User: The target is a hemerythrin domain-containing protein from Bacillota: MSRLTNFKRQHREIRELISTITPLLDRDLLLIEPTQVRYQLSALLGKLMMHLAMEDRFLYPRLIKSKNRQIQTTANRFSTEMGDLVKVFNDYSKKWLSSSSIRANPDAFIEDSHDTFRALLNRVDLEDLELYPLVEEAG

The starting design is an 80-residue minibinder: MSEDEEDLRSLLRAFVVYVKSFRSDIMEYIKEDKKDDDDDDDDDEEEKIEREVEAVFSIPVLFFLILVRRVANRFREDRR

In silico complex, binder last:
């Protein structure tokens, strides 16, 4: 049995949403119809907040207390970095809350979006490649 | 429909997506935890689970309430 099944599915859904949003990060499209990207970002916001909340409240507390030392140290490192990622995404969400903000500064929105998505995907990749395999091997 | 109304709908959509994902995934997590336990549930363990569920739910609710207030304040300021 793998308690990681839902977390891995959430990773796939997050990757799919990011891949859907990335082509919309185009200056001409954003000036014409910023509400299109706002709708897709709303889905990402919901999925990502759920994913991070479940990891922070259910997964990482168990892994930090693991008797497997490699799991424990890896989870402690990732848990410390989780707070930084949550702050980055919350600041991003607040900054780009409205279509008018995007329309006023489309280049800044594109840059912030690429930076934010890169940080998120790096974390998801590290969990999929380092942490989650350790957990599955132990159990 | 104005951009402010569309922005509010986008925020509400994010909240609905979160609530739907939360209910499904949390229920599966709890079900898997109970499946491995054949004894009667400990009252302390049930209370701990309930507090964890409430903690997960309360953070995004607070966040969405803050965002709703900011959008609503912008809409009110745009009316003269």
């Amino acid at each position: 049995m793998s308690r990681l099944t839902n977390f891995k599915r959430q990773h796939r859904e997050i990757r799919e949403l990011i891949s859907t949003i990335t082509p919309l990060l185009d200056r001409d499209l954003l000036l014409i119809e910023p509400t299109q990207v706002r709708y897709q970002l709303s889905a990402l916001l919901g999925k990502l907040m759920m994913h991070l909340a479940m990891e922070d409240r259910f997964l990482y507390p168990r892994l930090i207390k693991s008797k497997n030392r490699q799991i424990q140290t890896t989870a402690n490192r990732f848990s410390t970095e989780m707070g930084d990622l949550v702050k980055v995404f919350n600041d991003y969400s607040k900054k780009w809350l409205s279509s008018s903000s995007i329309r006023a500064n489309p280049d800044a929105f594109i840059e912030d979006s690429h930076d934010t998505f890169r940080a998120l995907l790096n974390r998801v990749d590290l969990e999929d490649l380092e942490l989650y395999p350790l957990v599955e091997e132990a159990g | 429909m104005s951009e402010d109304e569309e922005d509010l709908r986008s925020l509400l959509r994010a909240f609905v997506v979160y609530v739907k994902s939360f209910r499904s995934d949390i229920m599966e997590y709890i079900k898997e935890d109970k499946k491995d336990d054949d004894d009667d549930d400990d009252d302390d363990e049930e209370e701990k689970i309930e507090r964890e569920v409430e903690a997960v739910f309360s953070i995004p609710v607070l966040f969405f309430l803050i965002l709703v207030r900011r959008v609503a304040n912008r809409f009110r300021e745009d009316r003269r």

Where does it sit?

Advisor: Its two helices lie across a mostly helical surface. The target offers a nonpolar stretch from Leu45 through Met50 to Phe58, with Leu97 to one side and basic residues such as Arg3, Arg57 and Lys94 around it. All structures and binding outcomes here are computed, not measured. Each candidate is compared with the reference, the best design so far.

User: What happens with serine in place of the binder's Glu3, threonine in place of Ile26 and leucine in place of Phe63?

Advisor: The candidate ranks worse. In the reference, Glu3 pairs with target Arg103, Ile26 rests against target Met50, Met54 and Phe58, and Phe63 reaches target Leu45, Met49 and Lys94, among others. The candidate cannot be placed reliably, so the cause stays open.

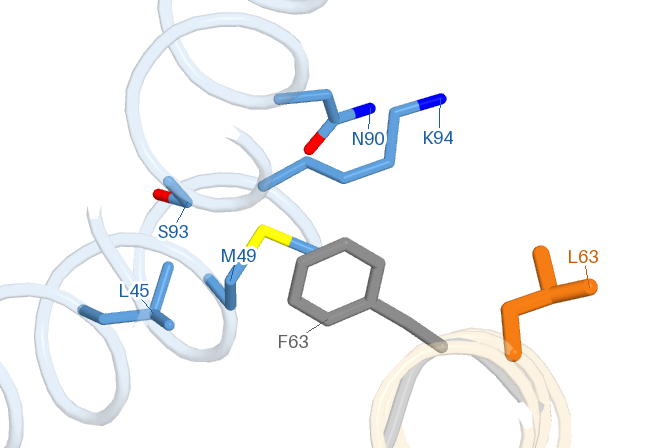
Leucine (orange) in place of Phe63 (gray), with target Leu45, Met49, Asn90, Ser93 and Lys94 in blue. Throughout, dashed lines are the polar contacts of just the one model drawn; the discussion ignores those that don't recur across predictions.

User: And glycine in place of Asp7, with tyrosine in place of Phe22?

Advisor: Computed binding holds steady. Glycine gives up the hydrogen bonds to target Ser99, while tyrosine keeps target Met50 and adds Met54. Binder Glu6 picks up a hydrogen bond to the Ser99 backbone, which may compensate.

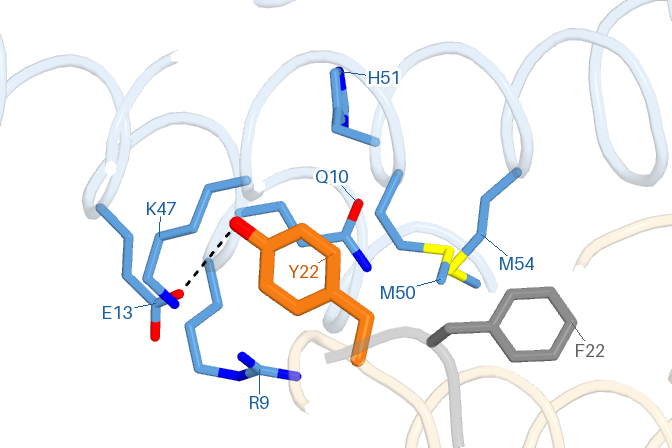
Tyrosine in place of Phe22, near target Gln10, Met50 and Met54.

User: What about lysine in place of Glu32, valine in place of Ile59 and lysine in place of Leu67?

Advisor: Predicted affinity falls. Glu32 and Ile59 only graze the target in the reference, whereas Leu67 lies against target Leu97. A charge in that nonpolar contact is a plausible cause, but there is no dependable pose to check.

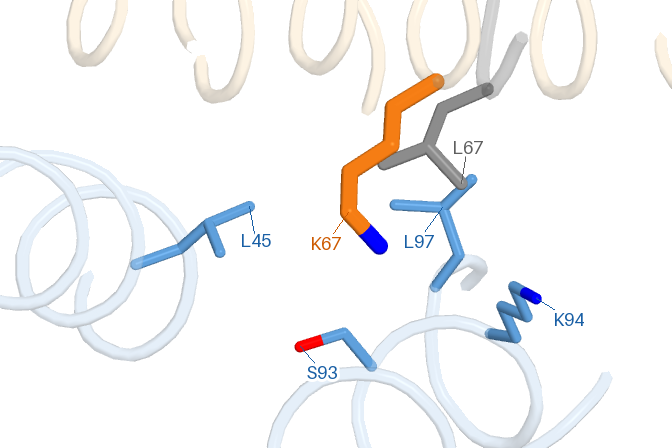
Lysine in place of Leu67, near target Leu45, Lys94 and Leu97.

User: Glutamate in place of Asp4?

Advisor: The ranking is essentially unchanged. Neither acid makes lasting contact with the target from this spot early in the first helix.

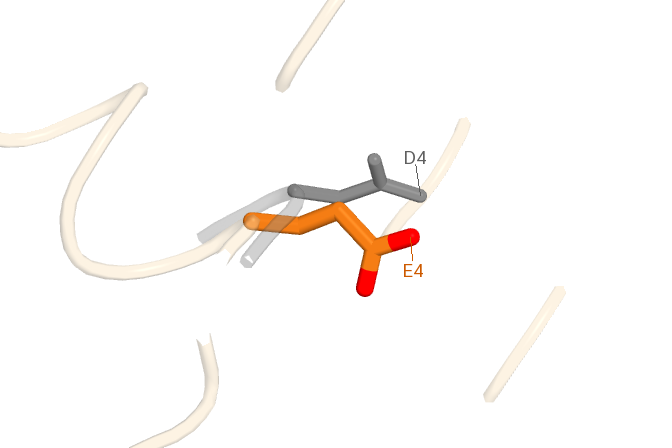
Glutamate in place of Asp4, with no target residue close enough to draw.

User: Leucine in place of Asp7?

Advisor: This is predicted to be damaging. Aspartate hydrogen-bonds to the side chain and backbone of target Ser99, and with leucine the pose becomes uncertain. Since glycine is tolerated here alongside tyrosine at position 22, the trouble may be nonpolar bulk in a polar corner more than the missing bonds.

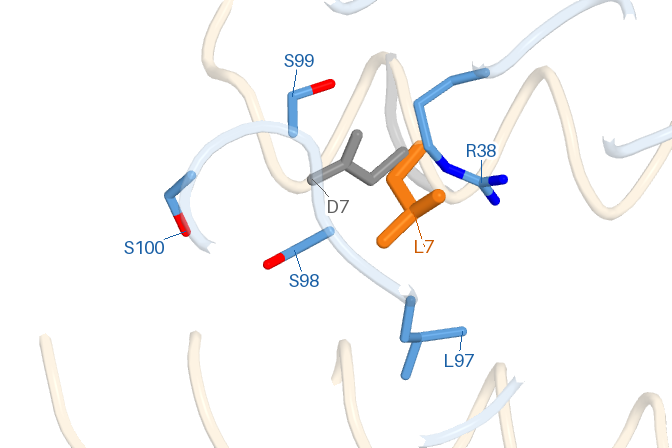
Leucine in place of Asp7, overlaid on the earlier pose beside target Arg38, Ser98 and Ser99.

User: Tryptophan in place of Tyr29?

Advisor: It ranks about the same. The larger ring keeps target Arg3 and Phe58 and also reaches Phe7 and Arg62. There seems to be room for it but no reward, and the starting design remains the reference.

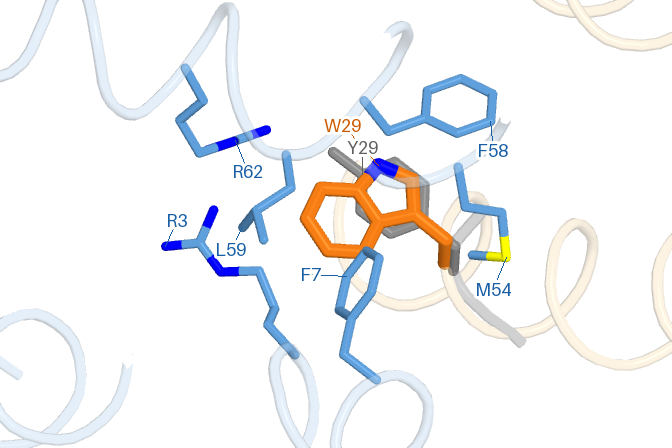
Tryptophan in place of Tyr29, among target Arg3, Phe7, Phe58 and Arg62.

User: How about glutamate in place of both Ser21 and Asp33?

Advisor: Predicted affinity rises, and both substitutions enter the reference. Ser21 hardly reaches target Lys47, but Glu21 forms a salt bridge with it, despite the target's Glu13 nearby. Glu33 keeps the bridge to target Arg3 and adds one to Arg62. Longer acids on the first helix probably reach these basic residues more easily, though neither is tested alone.

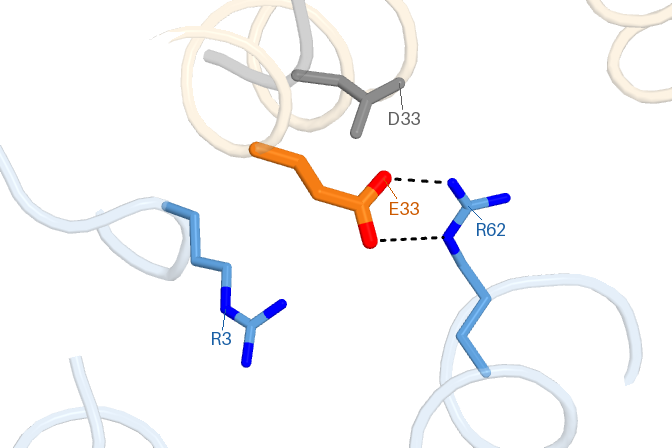
Glutamate in place of Asp33 beside target Arg3 and Arg62, with the old binder overlaid on the new pose.

User: Aspartate in place of Ala55, phenylalanine in place of Pro60 and isoleucine in place of Leu67?

Advisor: Computed binding goes down sharply. On the second helix, position 55 loses its backbone hydrogen bond to target Arg57, and Ile67 keeps target Leu97 but lets go of Met49 and Lys94. Phe60 adds target Met49 to proline's contacts with Met50 and Ala53. Binder Leu67 may need its particular shape, but the three effects cannot be separated.

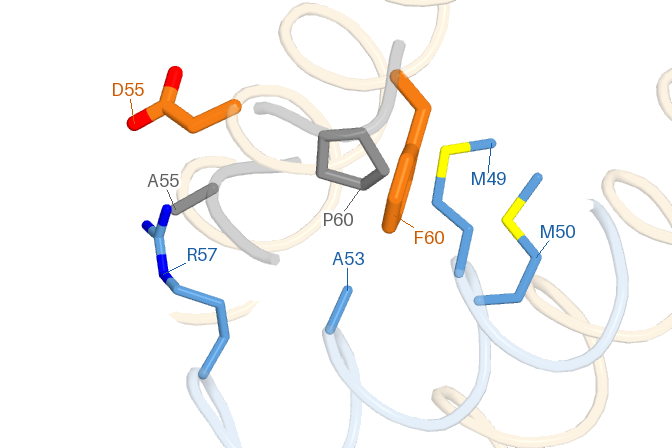
Phenylalanine in place of Pro60 and aspartate in place of Ala55, with target Met49, Met50, Ala53 and Arg57.

User: Glutamate in place of Arg76?

Advisor: The charge reversal is predicted to be tolerated, without gain. Neither side chain steadily engages the target from this end of the second helix.

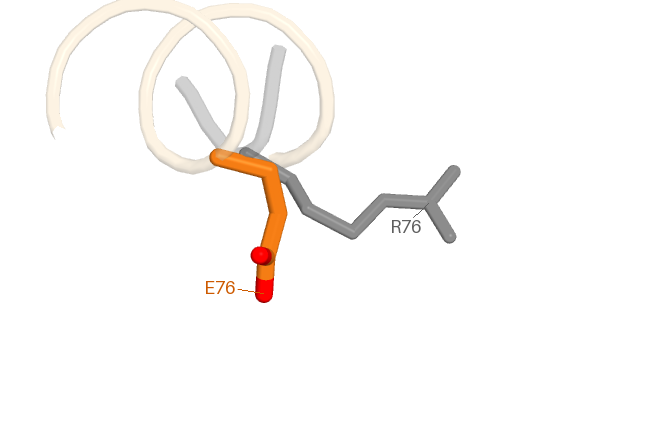
Glutamate in place of Arg76, with no target residue in drawing range.

User: Histidine in place of Ala55?

Advisor: That ranks worse. Histidine leans against target Arg57, but alanine's backbone hydrogen bond to it disappears, and binder Phe15 and Val19 come away from target Met50. Trading a polar link for mere contact may be the cost.

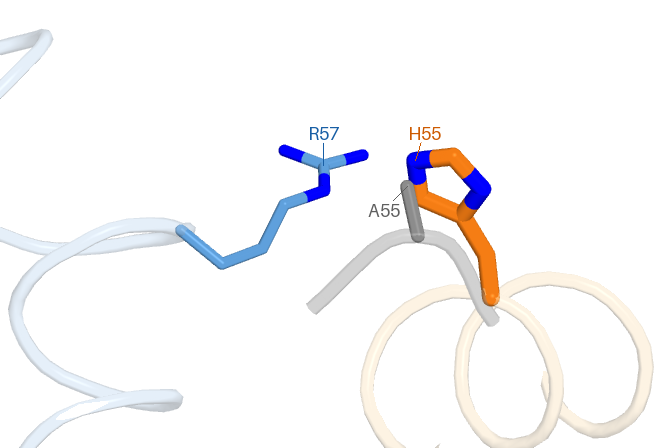
Histidine in place of Ala55, beside target Arg57.

User: What of phenylalanine in place of Ala14, alanine in place of Tyr18 and leucine in place of Val19?

Advisor: Computed binding goes up, and all three are carried forward. Ala14 only brushes target Ser42 and Ala43, whereas Phe14 covers both and Tyr39. Ala18 keeps target Gly46 while giving up Ala43 and Lys47, and Leu19 meets target Met50 as valine does. Shifting bulk one turn along the helix may fit the surface better, but the credit belongs to the set.

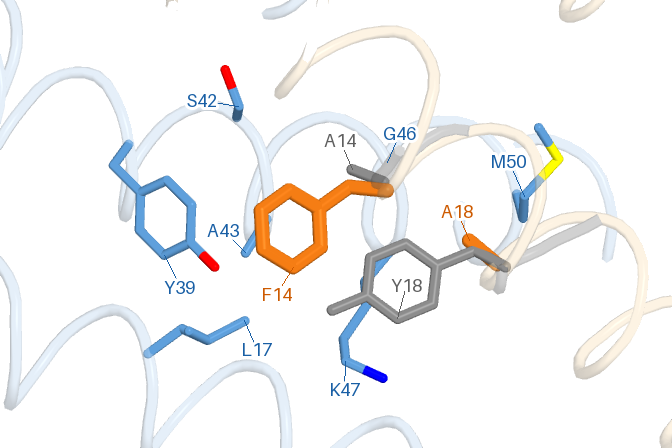
Alanine in place of Tyr18 and phenylalanine in place of Ala14, near target Tyr39, Ser42, Ala43 and Gly46.

User: Leucine in place of Val71?

Advisor: This is predicted to be advantageous and joins the reference. Valine touches only target Leu97, while leucine extends to Ser98 too, and binder Arg74 gains a hydrogen bond to target Ser100. The extra reach probably seats this end of the second helix more snugly.

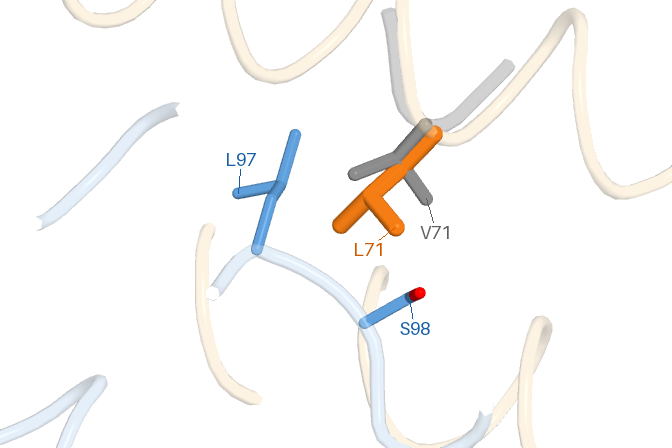
Leucine in place of Val71, against target Leu97 and Ser98.

User: Aspartate in place of Ala55, methionine in place of Pro60 and serine in place of Phe63?

Advisor: Predicted affinity stays level, so the reference stands. Asp55 exchanges the backbone hydrogen bond to target Arg57 for a salt bridge. Met60 retains only target Met50, and Ser63 only target Met49. The bridge may offset the lost packing, or Phe63 may matter less than its broad contact suggests.

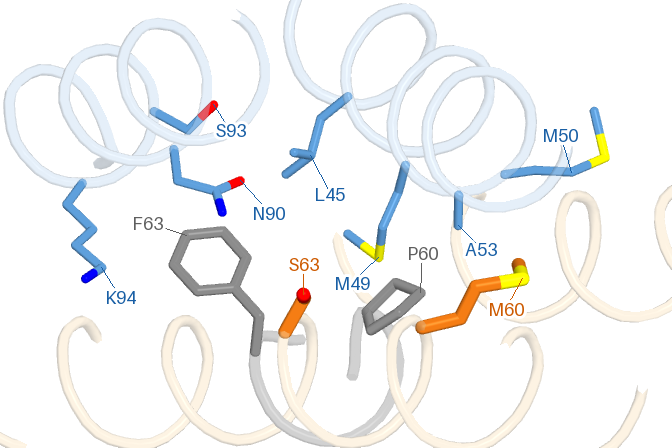
Serine in place of Phe63 and methionine in place of Pro60, near target Met49, Met50 and Lys94.

User: Glycine in place of Val56, with isoleucine in place of Leu67?

Advisor: The pair ranks far worse. Val56 nestles among target Ala53, Arg57 and Phe58 and makes a backbone hydrogen bond to Arg57, while glycine scarcely makes contact. Ile67 loses target Leu45 and Lys94. Both substitutions thin the packing, and glycine may also loosen the helix.

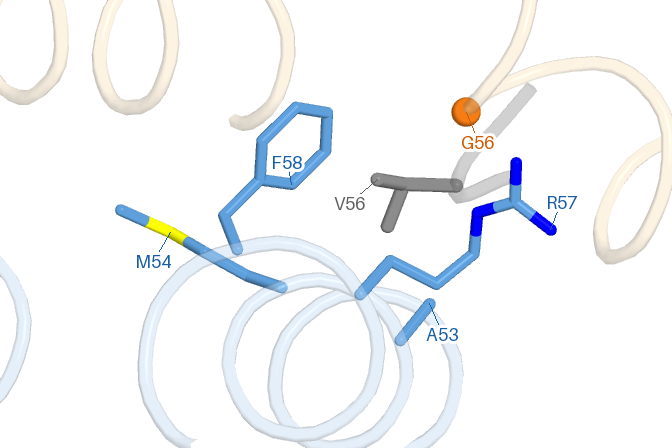
Glycine in place of Val56, facing target Ala53, Met54, Arg57 and Phe58.

User: Phenylalanine in place of Tyr29 and leucine in place of Pro60?

Advisor: Computed binding hardly moves, and neither is kept. Without the hydroxyl, Phe29 loses the hydrogen bond to target Arg3, but its ring stays against target Phe7, Phe58 and Leu59. Leu60 holds target Met49 and Met50 while losing Ala53. The ring seems to matter more at position 29 than the hydroxyl.

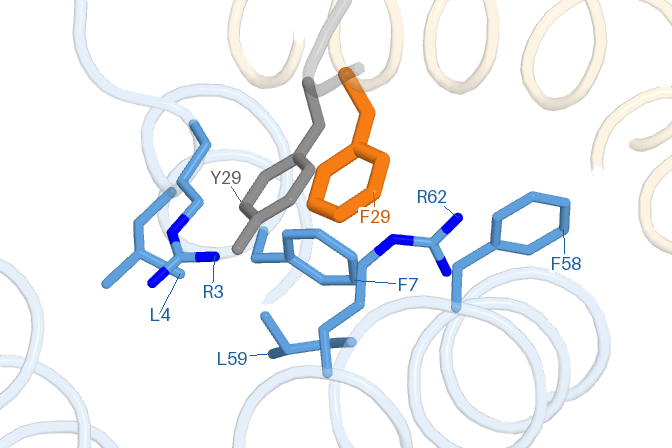
Phenylalanine in place of Tyr29, among target Arg3, Phe7, Phe58 and Leu59.

User: Methionine in place of Leu11, lysine in place of Ala18 and glutamine in place of Pro60?

Advisor: Predicted affinity falls steeply. Position 11 switches from target Leu45 to Leu97. Lys18 keeps target Gly46 but extends onto Met50, and Gln60 abandons target Met49 and Met50, keeping Ala53. Charged and polar groups probably suit these methionines poorly, though no substitution is isolated.

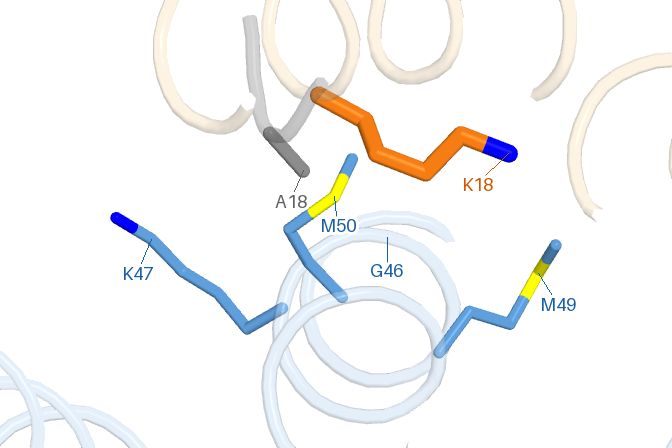
Lysine in place of Ala18, near target Gly46, Lys47, Met49 and Met50.

User: Arginine in place of Ala55, glutamate in place of Leu67 and lysine in place of Leu71?

Advisor: Together they are predicted to be very damaging. Arg55 loses the backbone hydrogen bond and puts a positive charge beside target Arg57. Glu67 keeps target Lys94 but leaves Leu45 and Leu97, while Lys71 still touches Leu97 and hydrogen-bonds to target Ser98. Repulsion and lost nonpolar contact could both contribute.

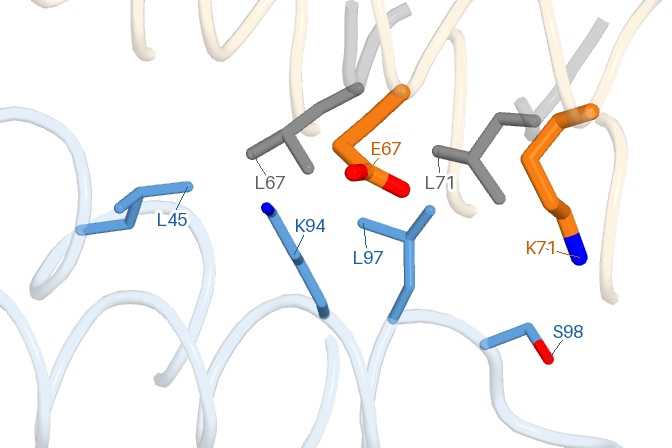
Glutamate in place of Leu67 and lysine in place of Leu71, with target Leu45, Lys94, Leu97 and Ser98.

User: Leucine in place of Phe14, with aspartate in place of Ala55?

Advisor: The candidate ranks about level with the reference, which stays. Leu14 covers target Tyr39, Ser42 and Ala43 as phenylalanine does, and Asp55 preserves the backbone hydrogen bond to target Arg57. Position 14 apparently need not be aromatic.

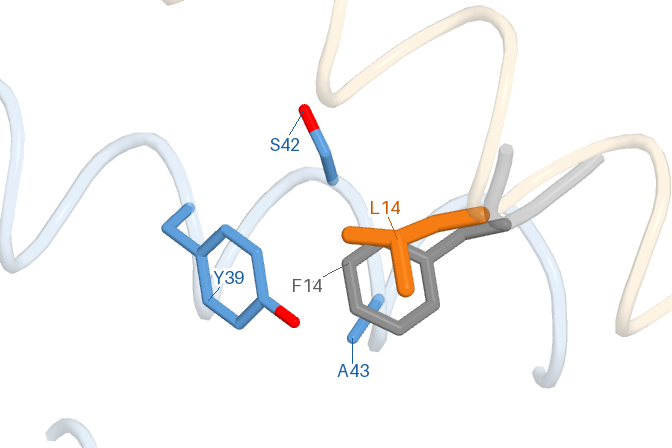
Leucine in place of Phe14, against target Tyr39, Ser42 and Ala43.

User: Which design is best overall?

Advisor: The one carrying Phe14, Ala18, Leu19, Glu21, Glu33 and Leu71. It ranks far better than the start, and its interface is predicted with confidence.

Its sequence is: MSEDEEDLRSLLRFFVVALKEFRSDIMEYIKEEKKDDDDDDDDDEEEKIEREVEAVFSIPVLFFLILVRRLANRFREDRR

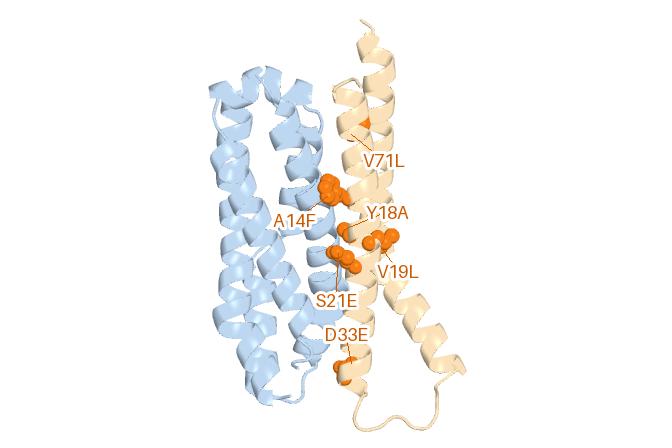
The final complex, with the target pale blue, the binder pale orange and side chains that differ from the start as orange spheres.

User: What does this target want from a binder?

Advisor: The predictions favor a nonpolar middle with acids reaching the target's basic residues. On the binder's first helix, that means a sizeable hydrophobic side chain at 14 against target Tyr39, paired with a small one at 18 over target Gly46. Binder Leu19, Phe22 and Ile26 cover target Met50 and Met54, and any of the three aromatics tried at 29 serves against target Phe58. Glutamates at 21 and 33 pair with target Lys47 and Arg62.

On the second helix, they favor Val56 against target Ala53 and Phe58, a polar link from position 55 to target Arg57, and leucines at 67 and 71 around target Leu97. Leu71 is the only gain traced to a single substitution. Every candidate replacing Leu67 ranks worse, though each carries other changes. Binder positions 60 and 63 allow some variation, and the substitutions at 4 and 76 make little difference.

The predictions argue against leucine at 7 and histidine at 55. Less certainly, because they come in combinations, they also argue against glycine at 56, arginine facing target Arg57, and charged or polar side chains over target Met50 and Leu97.